Q: Which surface of the target does this minibinder cover? The target is a bacterial protein annotated as "transposase and inactivated derivative", possibly just one domain of it.

Target: MIKYHKHIGIDIGKYNFVVGIEGIKDTKEYENTSSGIFEFINDNKDILANSLTVVETTGGYELELLYSLCERGYVVHRADARKVKNFIRSYGNSAKTDKLDAKALGLYGKERADKLEVFKPESKQNIQLFSVSTKTE

Starting binder: PSRVHVLMLLTYHAMYVEKDFREAARLIREAKEALARGETDPEKRDLYERQIADSEKFVAAAQ

Computed backbone of the complex, before any changes:
Amino acid sequence: MIKYHKHIGIDIGKYNFVVGIEGIKDTKEYENTSSGIFEFINDNKDILANSLTVVETTGGYELELLYSLCERGYVVHRADARKVKNFIRSYGNSAKTDKLDAKALGLYGKERADKLEVFKPESKQNIQLFSVSTKTE
Amino acid sequence: PSRVHVLMLLTYHAMYVEKDFREAARLIREAKEALARGETDPEKRDLYERQIADSEKFVAAAQ
Repeated sequence: MIKYHKHIGIDIGKYNFVVGIEGIKDTKEYENTSSGIFEFINDNKDILANSLTVVETTGGYELELLYSLCERGYVVHRADARKVKNFIRSYGNSAKTDKLDAKALGLYGKERADKLEVFKPESKQNIQLFSVSTKTE
Repeated sequence: PSRVHVLMLLTYHAMYVEKDFREAARLIREAKEALARGETDPEKRDLYERQIADSEKFVAAAQ
């Protein structure tokens, strides 16, 4: 199967996101705006091209980042926080990452790569069906 | 999902997938109107205000 050269984890928040890259000790923080996402991508084009990037689901704060990475052809997984926490507990032997953060998300991607779905934007047609389903007011 | 959430999904689709910035601008206007009508999760009002403002800036720079 396809093996990724590096694994990236992104701890996405309301105003900022924190990036952890496999093999790099320090994390880096970017603004959660189109400008900050562009800066992150420009800083990391080569690494992104050969990596699996894991982004935590946060109910909407992750969406622009996911779309931006995906439209550029980068491989991204949109992770369920509960599944990542369960993985970290069961991984055990490396318990230093029991916190759900950028490094933990990267480790999850590294150890689970074969089982993780690649994010693809919902089709426009399906998004529009949500609009019809919510026909109220 | 709330009406504003759906409109932001369509906006990002227009901006990043289709690169149809006229459509993105139209969708942003609809999102602002829906937000003003309260068609949002109350705790996400700040999120959508930020996304709308950022998207307006992005679309303006792209034209």

A: The binder's first helix lies across two helical stretches of the target, L63 to E71 and K124 to S131. Its third helix covers the target around K14, T33 and G60. All structures and binding effects here are predictions, with no binder made or tested.

Q: Is predicted binding diminished in the V6A/L9V variant?

A: No, it is about level, so the starting design remains the current lead. Both first-helix side chains shrink: A6 loses target F130 but keeps S131, while V9 still reaches target L63 and I127.

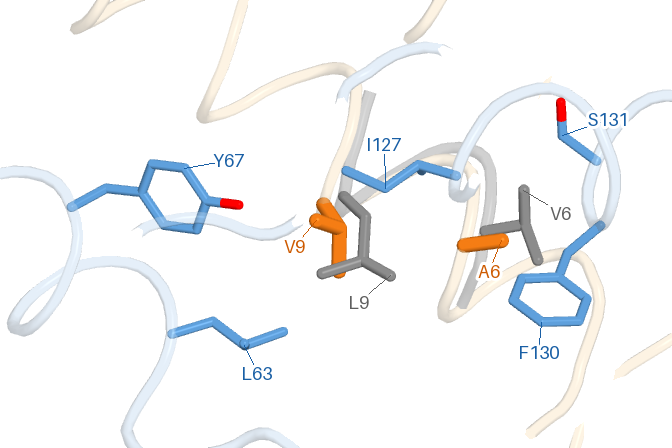
V6A/L9V near target L63, I127, F130 and S131, with old side chains gray, new ones orange and target residues blue. Only one of the repeated predictions is pictured each time, with dashes for its possible hydrogen bonds; the text counts only contacts that most of the models share.

Q: Would H13Q/E18R be a gain or a loss?

A: A large predicted loss. Q13 trades packing against target Y67 and K124 for a hydrogen bond to the P121 backbone. R18 gives up the salt bridge to target K124 and finds no lasting partner.

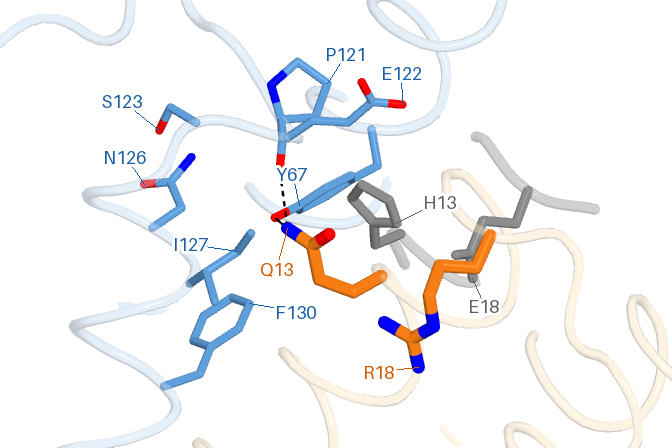
H13Q/E18R near target Y67, P121 and E122.

Q: Is the R3M/E39Q variant a better binder than the current lead?

A: No, they are predicted to be on par. R3 only grazes target S131, whereas M3 rests against T134 and K135, to no evident benefit. Binder loop position 39 has no stable target contact either way.

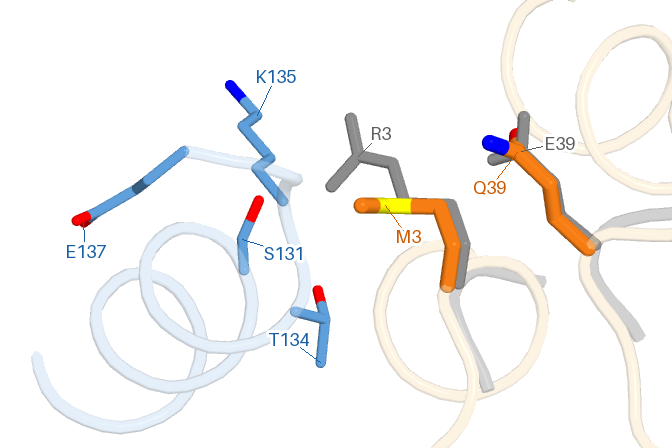
R3M/E39Q with target S131, T134 and K135.

Q: Does H13M/R50Q show enhanced affinity?

A: No, predicted affinity is diminished. M13 keeps target K124 but loses Y67, as does binder V17. Q50 lies against target Y15 just as arginine does, so the cost may come from thinner packing around Y67.

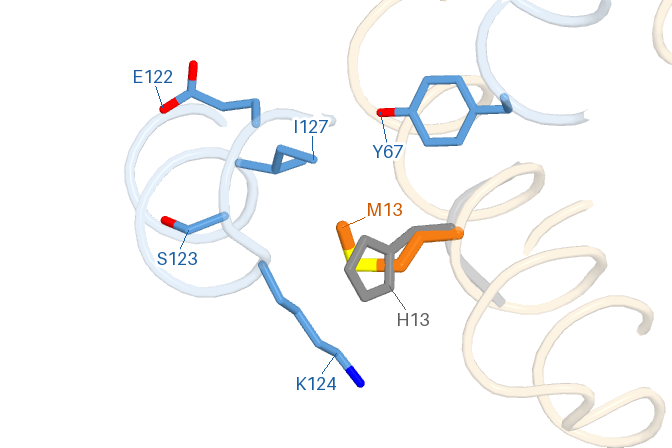
H13M near target Y67, K124 and I127.

Q: Assume Y16M/K44L is introduced. Is binding predicted to drop?

A: Yes, it is. Lacking tyrosine's hydroxyl and ring, M16 loses the hydrogen bond to target E64 and packing against E64 and S68. L44 exchanges a hydrogen bond to the target's G59 backbone for contact with Y61. Binder D46 also loses its salt bridge to target K14.

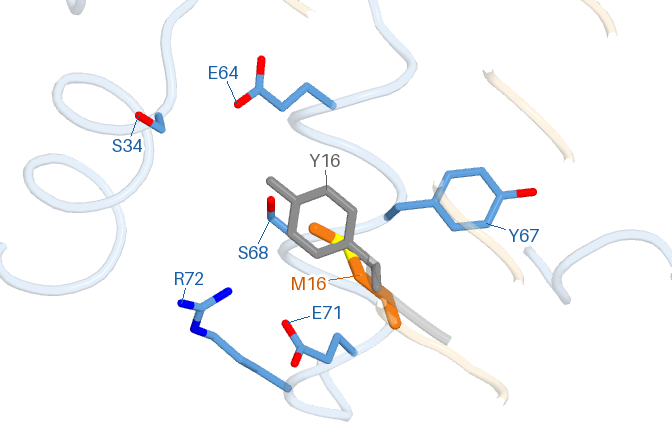
Y16M near target E64, Y67, S68 and E71.

Q: Suppose E39D/R50H is introduced. What happens to binding?

A: It likely improves, and this variant becomes the current lead. Where R50 leans on target Y15, the shorter H50 hydrogen-bonds to the N32 backbone and sits against Y61. Binder L47 adds a backbone hydrogen bond to target Y61. D39 stays off the target, suggesting that histidine matters more, though neither replacement appears alone.

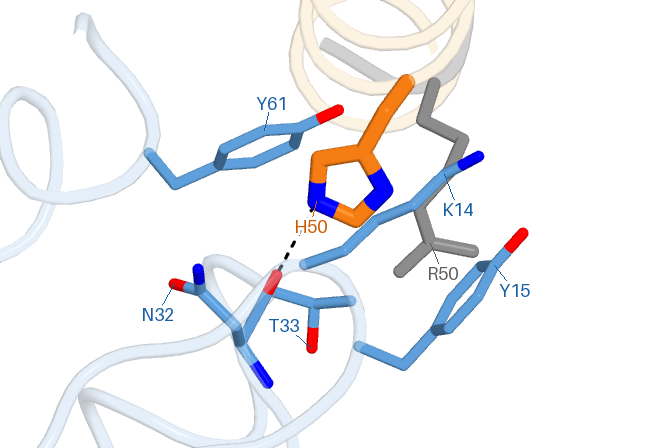
R50H near target Y15, N32 and Y61.

Q: Is binding diminished in the E18W/D46Y variant?

A: Yes, predicted binding is diminished. W18 lies against target K124, and Y46 against target K14, Y15 and Y61, but the salt bridges to both lysines vanish. So does the one from binder K19 to target E71. Aromatic packing apparently fails to compensate.

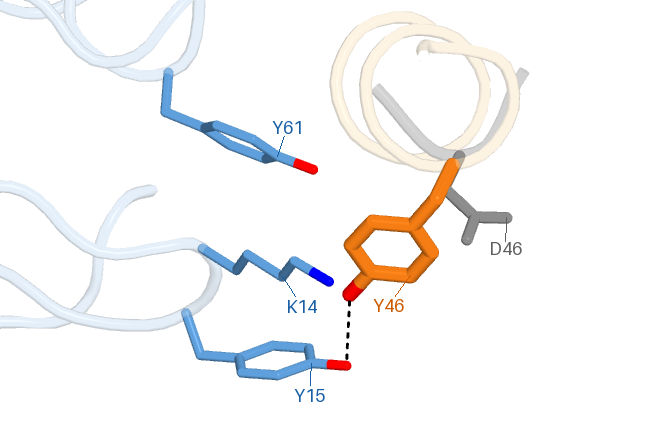
D46Y near target K14, Y15 and Y61.

Q: Would E18L/F58I be a gain or a loss?

A: Neither, by prediction, so the current lead stays. L18 only brushes target K124, and I58 takes over phenylalanine's contact with target S34. The salt bridge from binder E18 therefore looks dispensable here.

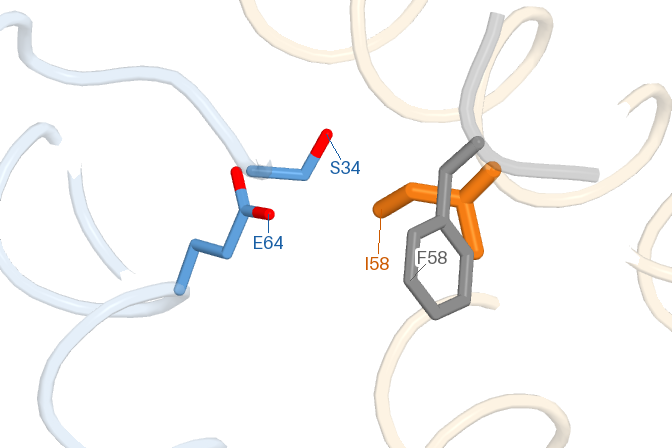
F58I near target S34 and E64.

Q: Is the V17P/D54S version a better binder?

A: No, it is predicted to be poorer. P17 gains contact with target E71, but proline may strain the first helix. S54 replaces a like-charge encounter with target E64 by a hydrogen bond, yet loses the bond to the S34 side chain. Binder K44 also releases the target's G59 backbone.

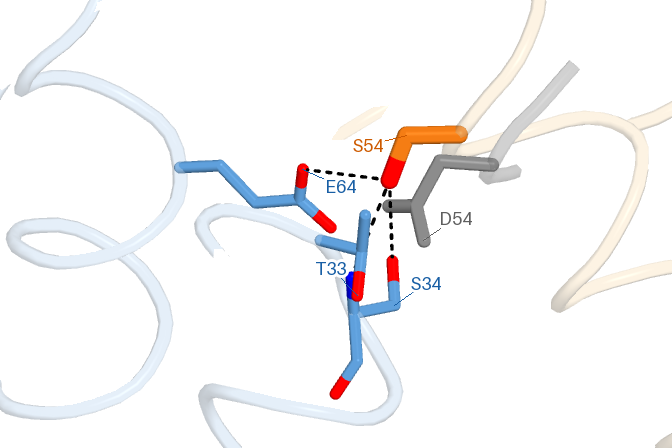
D54S near target T33, S34 and E64.

Q: Does Y12N/K19N show enhanced affinity over the current lead?

A: No, computed affinity falls sharply. Binder Y12 spans target L63, E64 and Y67, while the small, polar N12 reaches only Y67. In the following loop, neutral N19 cannot keep the salt bridge to target E71. Both losses plausibly contribute.

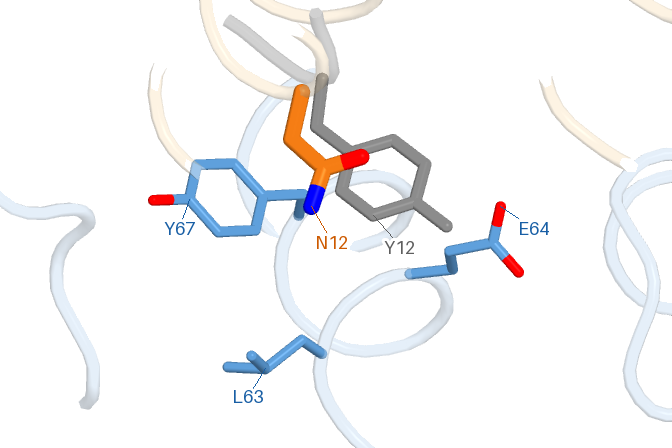
Y12N near target L63, E64 and Y67.

Q: Assume L9I/D54Q is introduced. Is binding expected to drop?

A: Yes, a drop is predicted. I9 preserves contact with target I127. Q54 still touches target T33 but loses both hydrogen bonds to S34, perhaps because it is too long for that site. Binder K44's bond to target G59 disappears too.

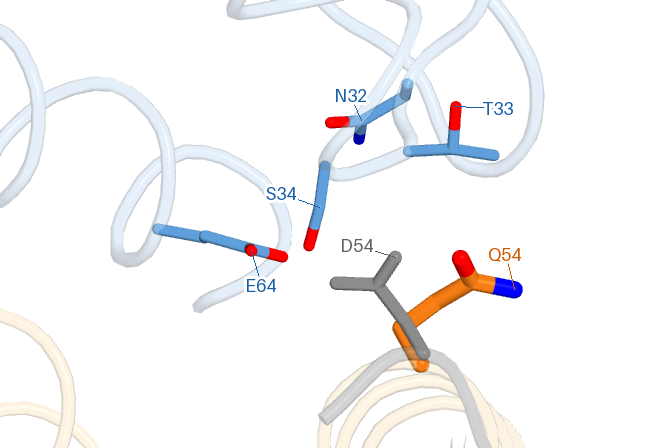
D54Q near target T33, S34 and E64.

Q: Suppose the binder carries Y12F/H50R. What happens?

A: Predicted binding weakens. F12 retains tyrosine's packing partners. The restored R50 leaves target N32 and Y61 for Y15 and the K14 backbone, and binder L47 loses its backbone bond to target Y61. This again suggests that histidine suits position 50.

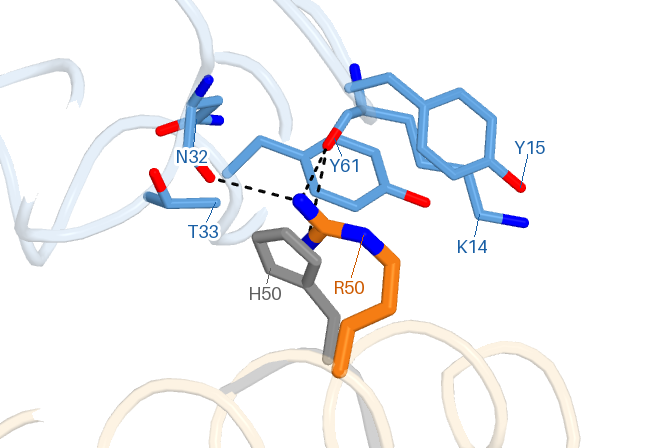
H50R near target K14, Y15, N32 and Y61.

Q: Is binding diminished with D46E/F58Y?

A: Yes, in the prediction. Y58 maintains contact with target S34. E46 keeps its negative charge but loses the salt bridge to target K14 and merely skims Y15, so side-chain length seems to matter as well as charge.

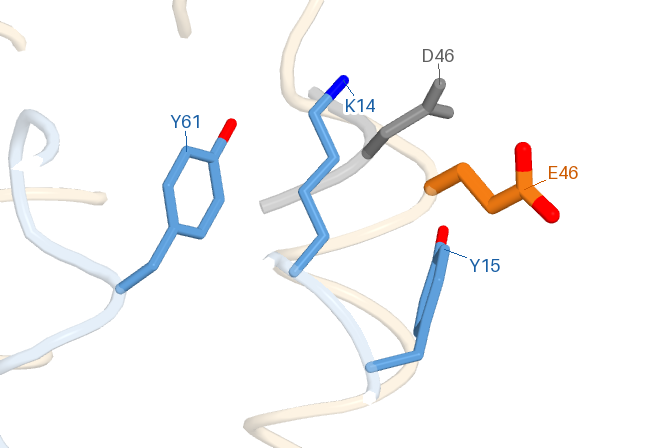
D46E near target K14, Y15 and Y61.

Q: Would V6S/Y12L be a gain or a loss?

A: Neither is predicted, and the current lead stands. S6 has only glancing contact with target F130 and S131, where valine packs. L12 still covers target L63, E64 and Y67, suggesting that hydrophobic bulk can serve there without a ring.

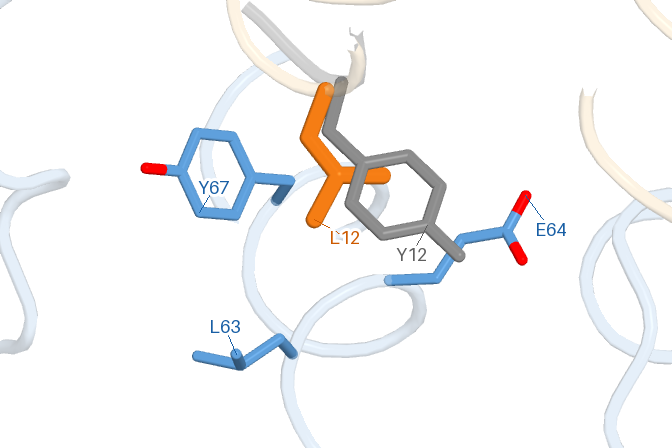
Y12L near target L63, E64 and Y67.

Q: Is H13W/Y16M a better binder than the current lead?

A: No, it is predicted to be far poorer. W13 contacts target K124, as histidine does. M16 loses the hydrogen bond to target E64 and firm packing along that helix. Binder Y12 also loses target L63, and binder Q51 its bond to the target's G60 backbone, hinting at wider disruption.

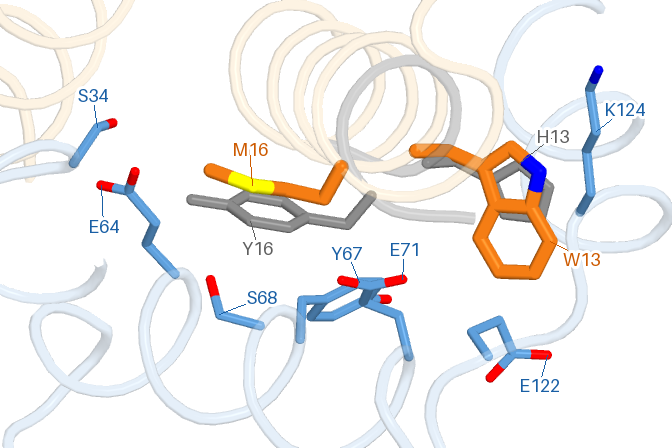
H13W/Y16M near target E64, Y67, S68 and K124.

Q: Does L10M/E18F show enhanced affinity?

A: No, modelled affinity is diminished. M10 keeps target I127 and adds S131, while F18 trades the salt bridge to target K124 for packing. Since leucine appears tolerated at 18, losses elsewhere may matter: binder P1 leaves target F130, V6 leaves target S131, and L47 loses its backbone bond to target Y61.

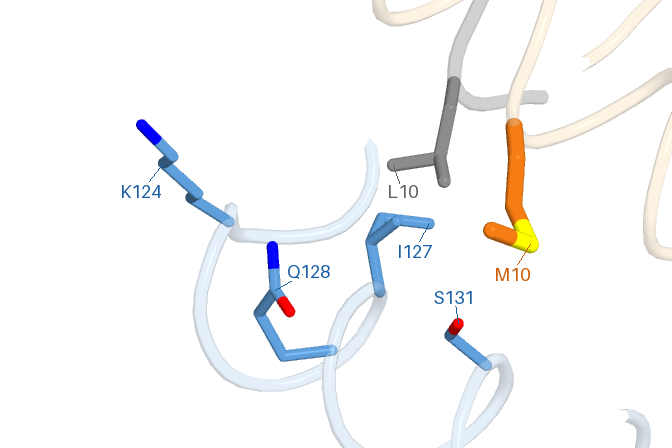
L10M near target I127, Q128 and S131.

Q: Assume H13Y/F58K is introduced. Is binding predicted to drop?

A: No, it is predicted to rise, making this the current lead. Y13 extends histidine's contact with target K124 to S123 and I127, and binder Y16 gains a hydrogen bond to target S68. K58 keeps the contact with target S34. Tyrosine's broader packing may explain the gain, though the two replacements are not separated.

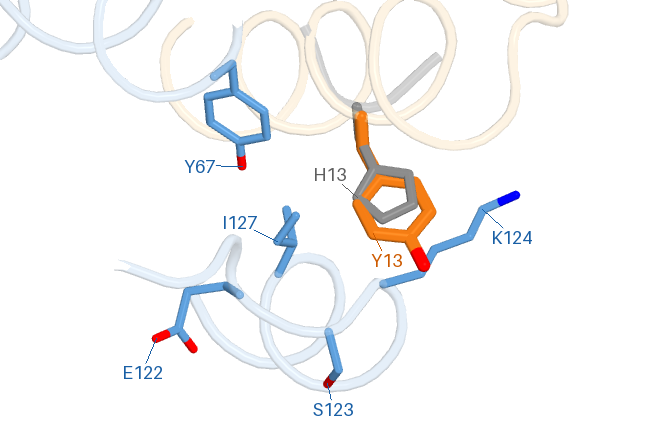
H13Y near target S123, K124 and I127.

Q: Suppose P1T/Q51D is introduced. What happens to binding?

A: It is expected to weaken greatly. At the binder's tip, T1 loses proline's contact with target F130. In the third helix, D51 loses the hydrogen bond to the target's G60 backbone, plausibly because aspartate is shorter and lacks glutamine's amide donor. Binder Y16's bond to target S68 and K58's contact with target S34 also go.

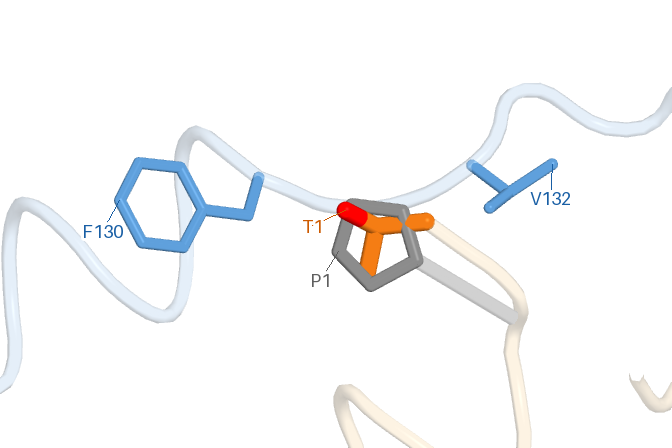
P1T near target F130 and V132.

Q: Which design comes out best overall?

A: The one carrying H13Y/E39D/R50H/F58K. It is predicted to bind better than the starting design, and its interface is modelled with confidence.

Final binder: PSRVHVLMLLTYYAMYVEKDFREAARLIREAKEALARGDTDPEKRDLYEHQIADSEKKVAAAQ

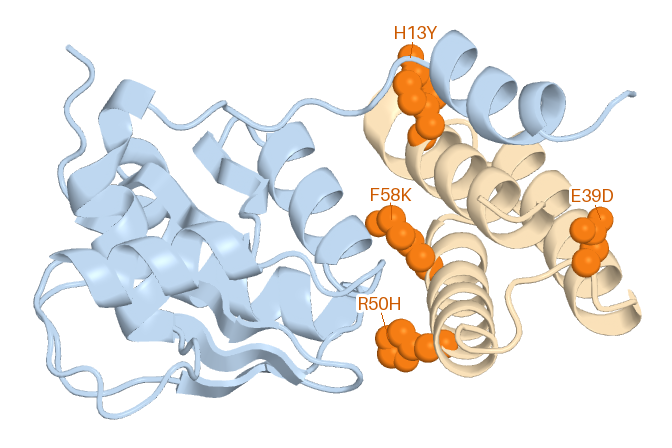
The final complex, with the target pale blue, the binder pale orange and the H13Y/E39D/R50H/F58K side chains as orange spheres.

Q: What does this target want from a binder?

A: With replacements made in pairs, each preference is an inference. Along the binder's first helix, the predictions favor hydrophobic residues at 9 and 10 against target I127, a sizeable one at 12 across target L63, E64 and Y67, and tyrosines at 13 and 16. Y13 covers target S123, K124 and I127, while Y16 hydrogen-bonds to target E64 and S68. Nearby, binder K19 pairs with target E71.

Along the third helix, they favor polar side chains of particular reach: D46 for target K14, H50 for the target's N32 backbone, Q51 for its G60 backbone and D54 for its S34. Binder positions 3, 6, 39 and 58 seem more permissive.

The predictions disfavor variants with a small polar residue at 12, glutamine, methionine or tryptophan at 13, methionine at 16, proline at 17, or arginine or an aromatic at 18. They also disfavor resizing those polar residues of the third helix, even when the charge is preserved.